# Mutating a nanobody against a bacterial DUF2442 domain-containing protein

The target, a bacterial DUF2442 domain-containing protein: MNKKHFRINSVEPLPDYKLRISFADETTFELSLAEWIKTSRALSPLKDPELFAKARVGFAGASVEWVQDELDLAADNLRNLAVEQAGGIGHERIRNWLHETGLTLNQAADALGISRRMLIYYRDGEKPVPRHIWLACLGWEATRPKDPKLLPERIPSVQEYAAIHQS

The starting nanobody (both chains are numbered sequentially): QVQLVESGGGLVRTGGSLRLSCAASGSISINMDWKWYRQAPGLQREWIATISFYGSTRYASSVEGRFTGSRENEETVYLYLNNLEPEDTAVYYCEVWNPFSGDGYWGQGTQVTVSS

Nothing here was measured: every structure and every effect on binding is a computed prediction.

1. Glutamate in place of Trp97, in the nanobody's CDR3, was predicted to be severely damaging. The tryptophan had lain against Arg95, Asn96 and His99 on a target helix and hydrogen-bonded to His99. The variant could not be placed reliably on the target, probably because a small, charged side chain could not replace the broad indole ring. The starting design remained the template, the best design so far and the basis for the next mutation.

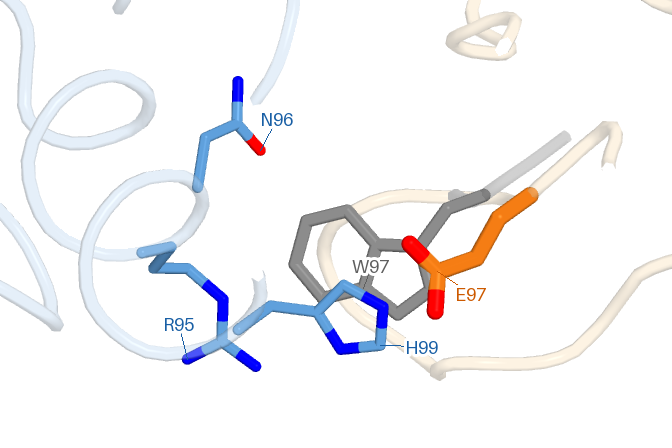
Glutamate in place of Trp97 near target Arg95, Asn96 and His99, with the old side chain gray, the new one orange and target residues blue. Each close-up shows one of several predicted models, with close polar atoms joined by dashes; only those that persist from model to model count as bonds in the text.

2. With histidine in place of Glu95, also in CDR3, the nanobody ranked far lower. The glutamate had touched the target's His99 and formed a hydrogen bond with it, whereas the variant had no dependable binding mode. Histidine can hydrogen-bond too, but its ring may have lacked the reach or geometry of the carboxylate. The mutation was dropped.

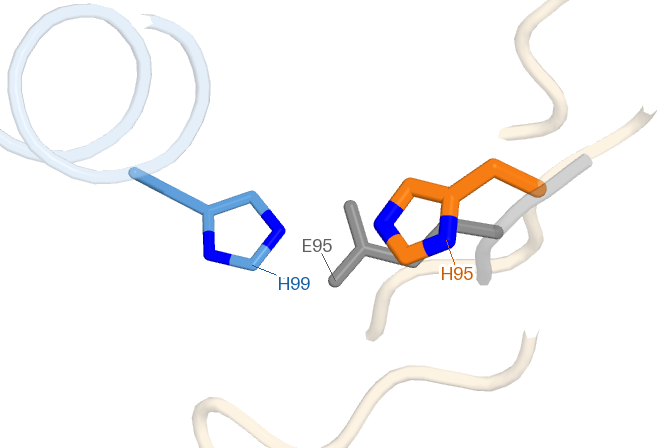
Histidine in place of Glu95, with target His99.

3. Glutamate in place of Phe100 in CDR3 brought a large predicted loss. The phenyl ring had rested against the target's Asp76, Asn77, Asn80, His91 and Glu92, while its backbone hydrogen-bonded to target Arg95. No trustworthy complex emerged for the variant. A negative charge beside Asp76 and Glu92 would plausibly be repelled, and the template stayed as it was.

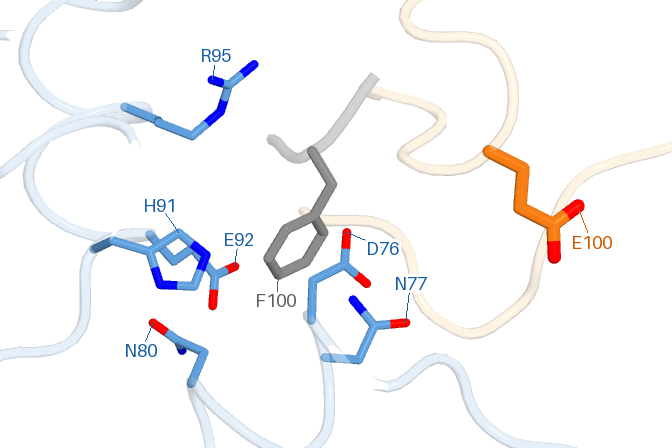
Glutamate in place of Phe100, overlaid on the template's pose, with target Asp76, Asn77, Asn80, His91, Glu92 and Arg95.

4. A variant with phenylalanine in place of Asp33, in CDR1, was predicted to bind much worse. The aspartate had hydrogen-bonded to target Asn96, although it sat close to the like charge of target Glu92. Phenylalanine removed that charge but offered no polar group to either neighbour, which may have been the cost. The variant's pose was too uncertain to tell, and it was set aside.

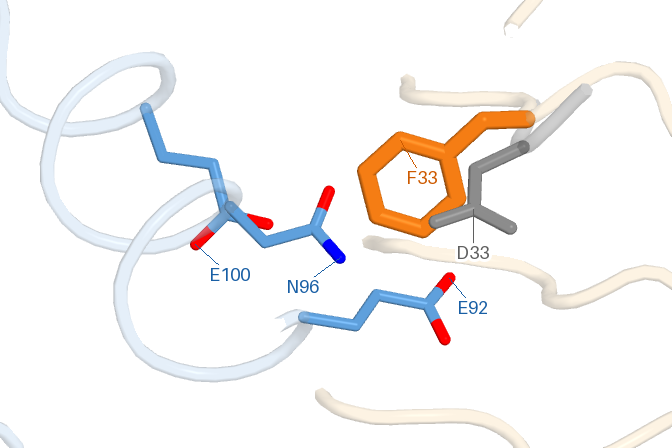
Phenylalanine in place of Asp33, overlaid on the template's pose, with target Glu92, Asn96 and Glu100.

5. Arginine in place of Phe100 was predicted to be advantageous. It kept the contacts with target Asp76 and Asn77, added one with Ala74 and formed a salt bridge with Asp76, while giving up the phenylalanine's other contacts. Elsewhere, the nanobody's Pro99 lost touch with target Glu92, and its Asp33 no longer crowded that acidic residue. Set beside the glutamate result, this suggested that the patch favored positive charge. The variant became the template.

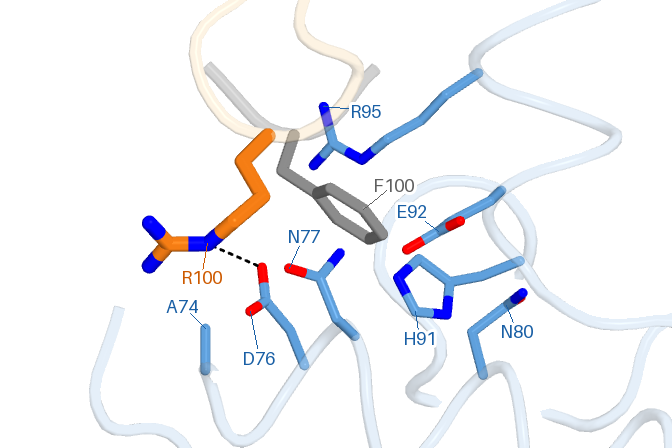
Arginine in place of Phe100, with target Ala74, Asp76, Asn77, Asn80, His91, Glu92 and Arg95.

6. Glycine in place of Arg58, in CDR2, was predicted to bind more weakly. The arginine had formed a salt bridge with target Glu100 and leaned on Trp134; glycine, having no side chain, made no lasting contact. The nanobody gained hydrogen bonds from its Tyr54 backbone to target Thr39 and from Arg100 to target Asn77, but lost one between its Glu74 and target Ser40. These shifts apparently did not compensate, so Arg58 stayed.

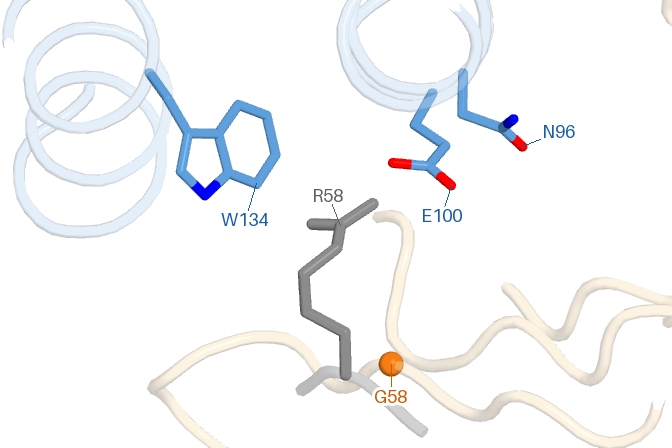
Glycine in place of Arg58, with target Asn96, Glu100 and Trp134.

7. Glutamate in place of Trp97, now on the template carrying Arg100, ranked far lower. Once more the model could not settle on a complex without the ring that had covered target Arg95, Asn96 and His99. The salt bridge available at nanobody position 100 seemed unable to make up for that loss, and the tryptophan was retained.

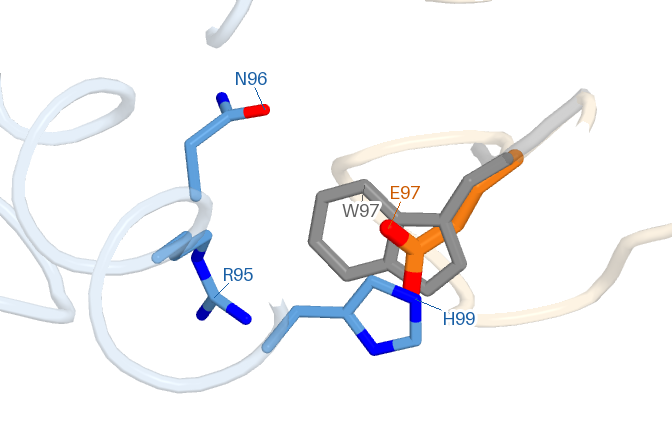
Glutamate in place of Trp97, overlaid on the template's pose, with target Arg95, Asn96 and His99.

8. Tryptophan in place of Tyr54, in CDR2, gave a predicted gain. Both residues packed against the target's Trp36, so the partner was unchanged, but the larger ring may have covered it more fully. The nanobody's Ser27 also acquired a hydrogen bond to target Arg41, while its Glu74 lost the one to target Ser40. The contacts alone did not establish the cause. Trp54 joined Arg100 in the template.

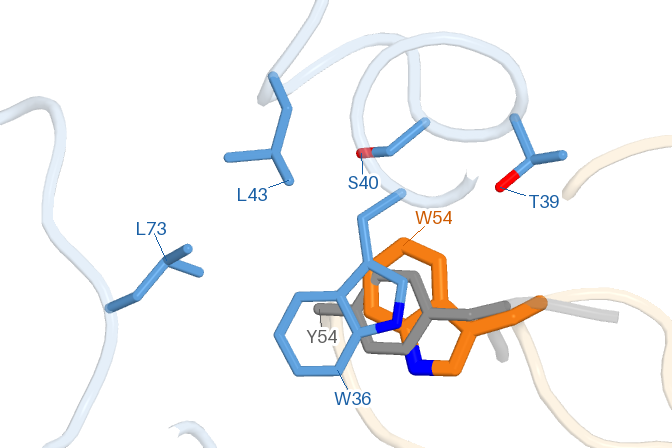
Tryptophan in place of Tyr54, with target Trp36, Thr39, Ser40, Leu43 and Leu73.

9. On this updated template, histidine in place of Glu95 was predicted to bind far worse. The glutamate had still been touching and hydrogen-bonding to target His99, and the variant again lacked a credible pose. Seeing the same result in two backgrounds strengthened the inference that the carboxylate suited this spot better than an imidazole ring. Glu95 was kept.

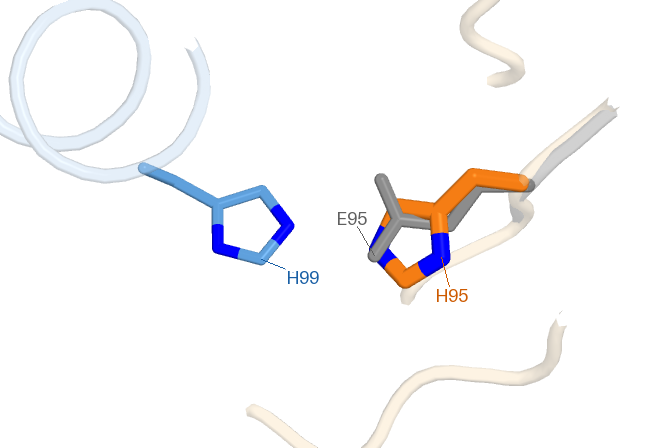
Histidine in place of Glu95, overlaid on the template's pose, with target His99.

10. Aspartate in place of Trp54 was predicted to be highly damaging. The packing of the ring against target Trp36 gave way to an uncertain binding mode. Aspartate is short, charged and costly to remove from water, making it a poor partner for an aromatic face. Together, the three residues seen here suggested a preference for a large ring, and the template kept its tryptophan.

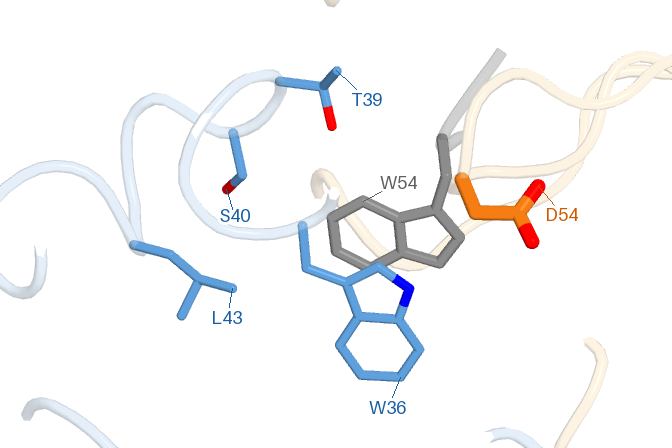
Aspartate in place of Trp54, overlaid on the template's pose, with target Trp36, Thr39, Ser40 and Leu43.

11. With histidine in place of Trp97, the nanobody was predicted to bind more weakly. The smaller ring still touched target His99, but lost the hydrogen bond to it and the packing on Arg95 and Asn96. The nanobody's Asp33 gained a hydrogen bond to target Asn96, while Ser27 and Arg71 lost theirs to target Arg41 and the Thr39 backbone, respectively. Histidine seemed to do part of tryptophan's job, which would explain a milder loss than with glutamate. It was not carried forward.

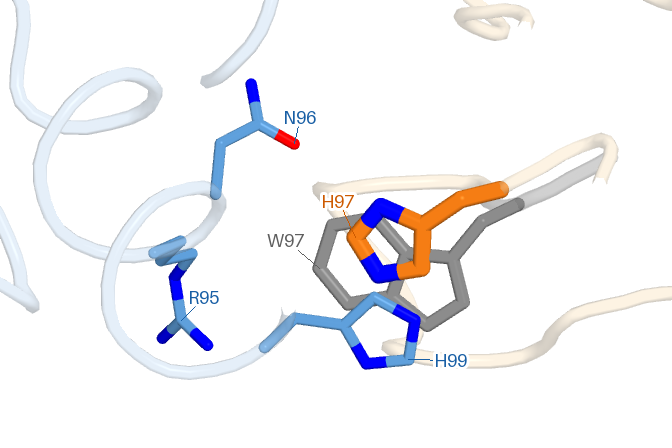
Histidine in place of Trp97, with target Arg95, Asn96 and His99.

12. Glycine in place of Arg58, this time alongside Trp54, produced a large predicted loss. The salt bridge to target Glu100 and the packing on Trp134 disappeared as before, but no new contacts arose elsewhere. That may be why the penalty was steeper than in variant 6: the same mutation can cost different amounts in different backgrounds. The template was unchanged.

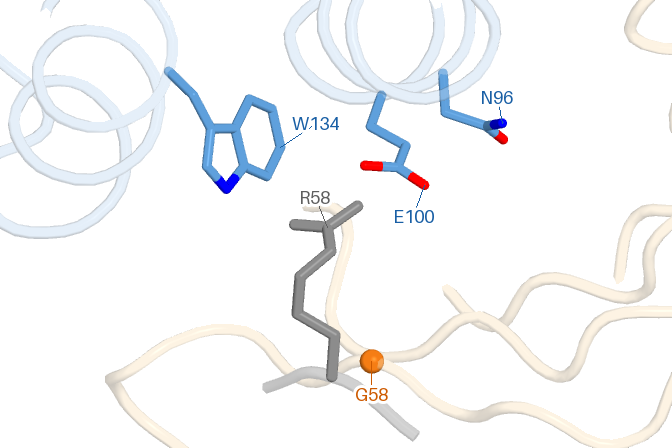
Glycine in place of Arg58, with target Asn96, Glu100 and Trp134.

13. Serine in place of Thr50, in CDR2, was predicted to be tolerated, ranking about level with the template. Both side chains carry a hydroxyl, and both hydrogen-bonded to target Glu100, so threonine's extra methyl group appeared to contribute little. With no clear gain, Thr50 stayed.

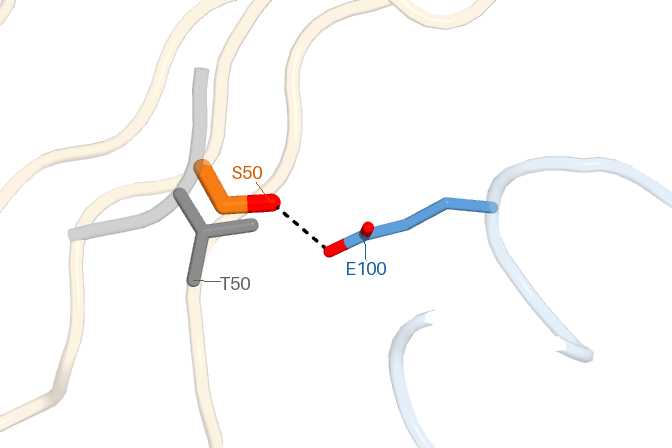
Serine in place of Thr50, with target Glu100.

14. Arginine in place of Ser27, in CDR1, left the ranking essentially unchanged. The serine had hydrogen-bonded to target Arg41; the arginine packed against that residue instead, bringing two positive charges close together. The nanobody's Arg100 also lost contact with target Ala74. Added packing may have offset the repulsion, or this position may simply matter little. The template retained serine.

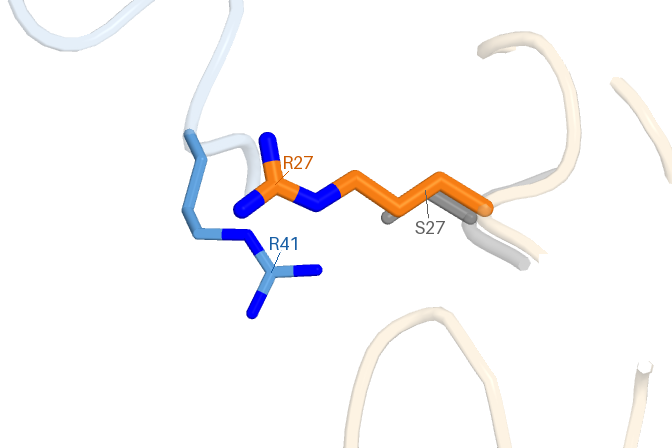
Arginine in place of Ser27, with target Arg41.

15. A variant with threonine in place of Trp97 ranked far lower. The tryptophan's contacts with target Arg95, Asn96 and His99 gave way to a complex that could not be modelled with confidence. Because threonine is uncharged, the earlier losses with glutamate were unlikely to reflect charge alone; the missing ring surface offered a better explanation for all the substitutions here. Trp97 remained.

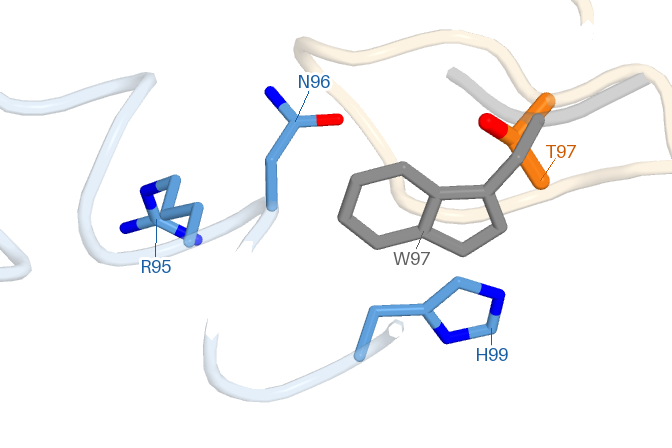
Threonine in place of Trp97, overlaid on the template's pose, with target Arg95, Asn96 and His99.

16. Asparagine in place of Ile30, in CDR1, was predicted to bind much more weakly. The isoleucine had made a hydrophobic contact with target Leu43, and no reliable pose was found without it. A polar amide probably suited this nonpolar spot poorly, although an effect on the shape of the loop could not be excluded. The mutation was discarded.

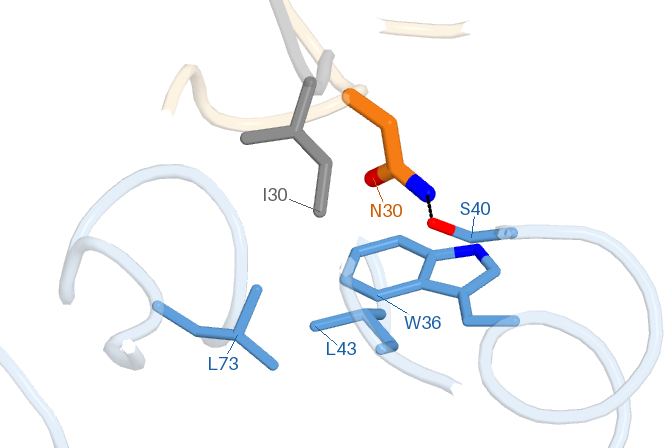
Asparagine in place of Ile30, with target Trp36, Ser40, Leu43 and Leu73.

17. With tyrosine in place of Asp33, the nanobody was predicted to bind more tightly. In this template the aspartate only grazed target Asn96, whereas tyrosine packed against it and hydrogen-bonded to Glu92. The nanobody's Phe53, Trp54 and Glu74 gained contacts with target Thr39, Glu35 and Ser40, respectively, while its Ile30 left target Leu43 and its Asn31 left target Asn77. The contrast with phenylalanine pointed to the hydroxyl, though that variant had been built on a different template. Tyr33 was carried forward.

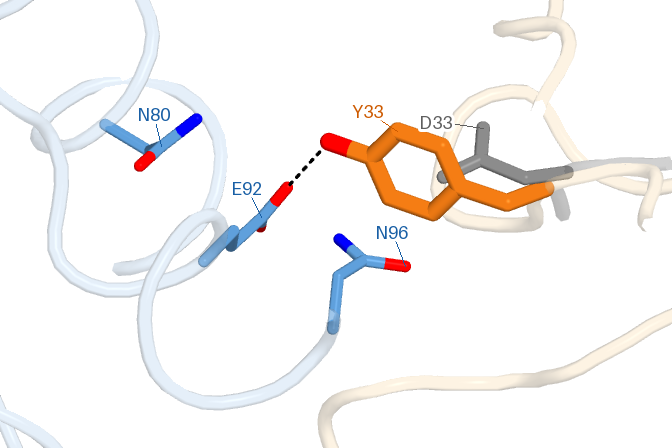
Tyrosine in place of Asp33, with target Asn80, Glu92 and Asn96.

The best design overall combined Tyr33, Trp54 and Arg100. It ranked far higher than the starting nanobody, and its interface was predicted with confidence.

Its sequence: QVQLVESGGGLVRTGGSLRLSCAASGSISINMYWKWYRQAPGLQREWIATISFWGSTRYASSVEGRFTGSRENEETVYLYLNNLEPEDTAVYYCEVWNPRSGDGYWGQGTQVTVSS

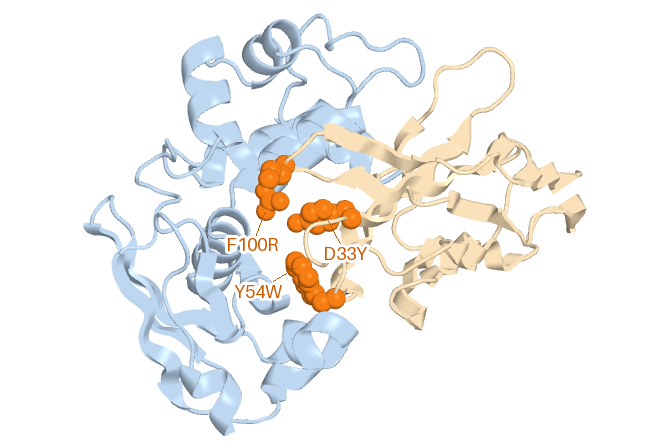
The whole final complex, with the target pale blue, the nanobody pale orange and the side chains that differ from the start as orange spheres.

For this target, the predictions favored a binder that covered the helix bearing Arg95, Asn96, His99 and Glu100 with both rings and polar groups. On the nanobody, this meant tryptophan at 97, glutamate at 95 to meet target His99, and tyrosine at 33 to bridge target Glu92 and Asn96. Target Glu100 was best served by arginine at nanobody position 58, with either threonine or serine supplying a hydroxyl at 50.

Around that core, the predictions favored arginine at nanobody position 100, facing target Asp76, and a large aromatic residue at 54, against target Trp36. Hydrophobic isoleucine was preferred at 30, and in the final design it too rested on target Trp36. Position 27 accepted serine or arginine. The nanobody's Lys35 also paired with target Glu100, and its Glu74 and Glu75 with target Arg41, but these were never mutated, so their importance remained untested.

The predictions argued against smaller side chains at nanobody position 97, acidic ones at 54 or 100, histidine at 95, glycine at 58, asparagine at 30 and, at least in the starting background, a ring without a hydroxyl at 33.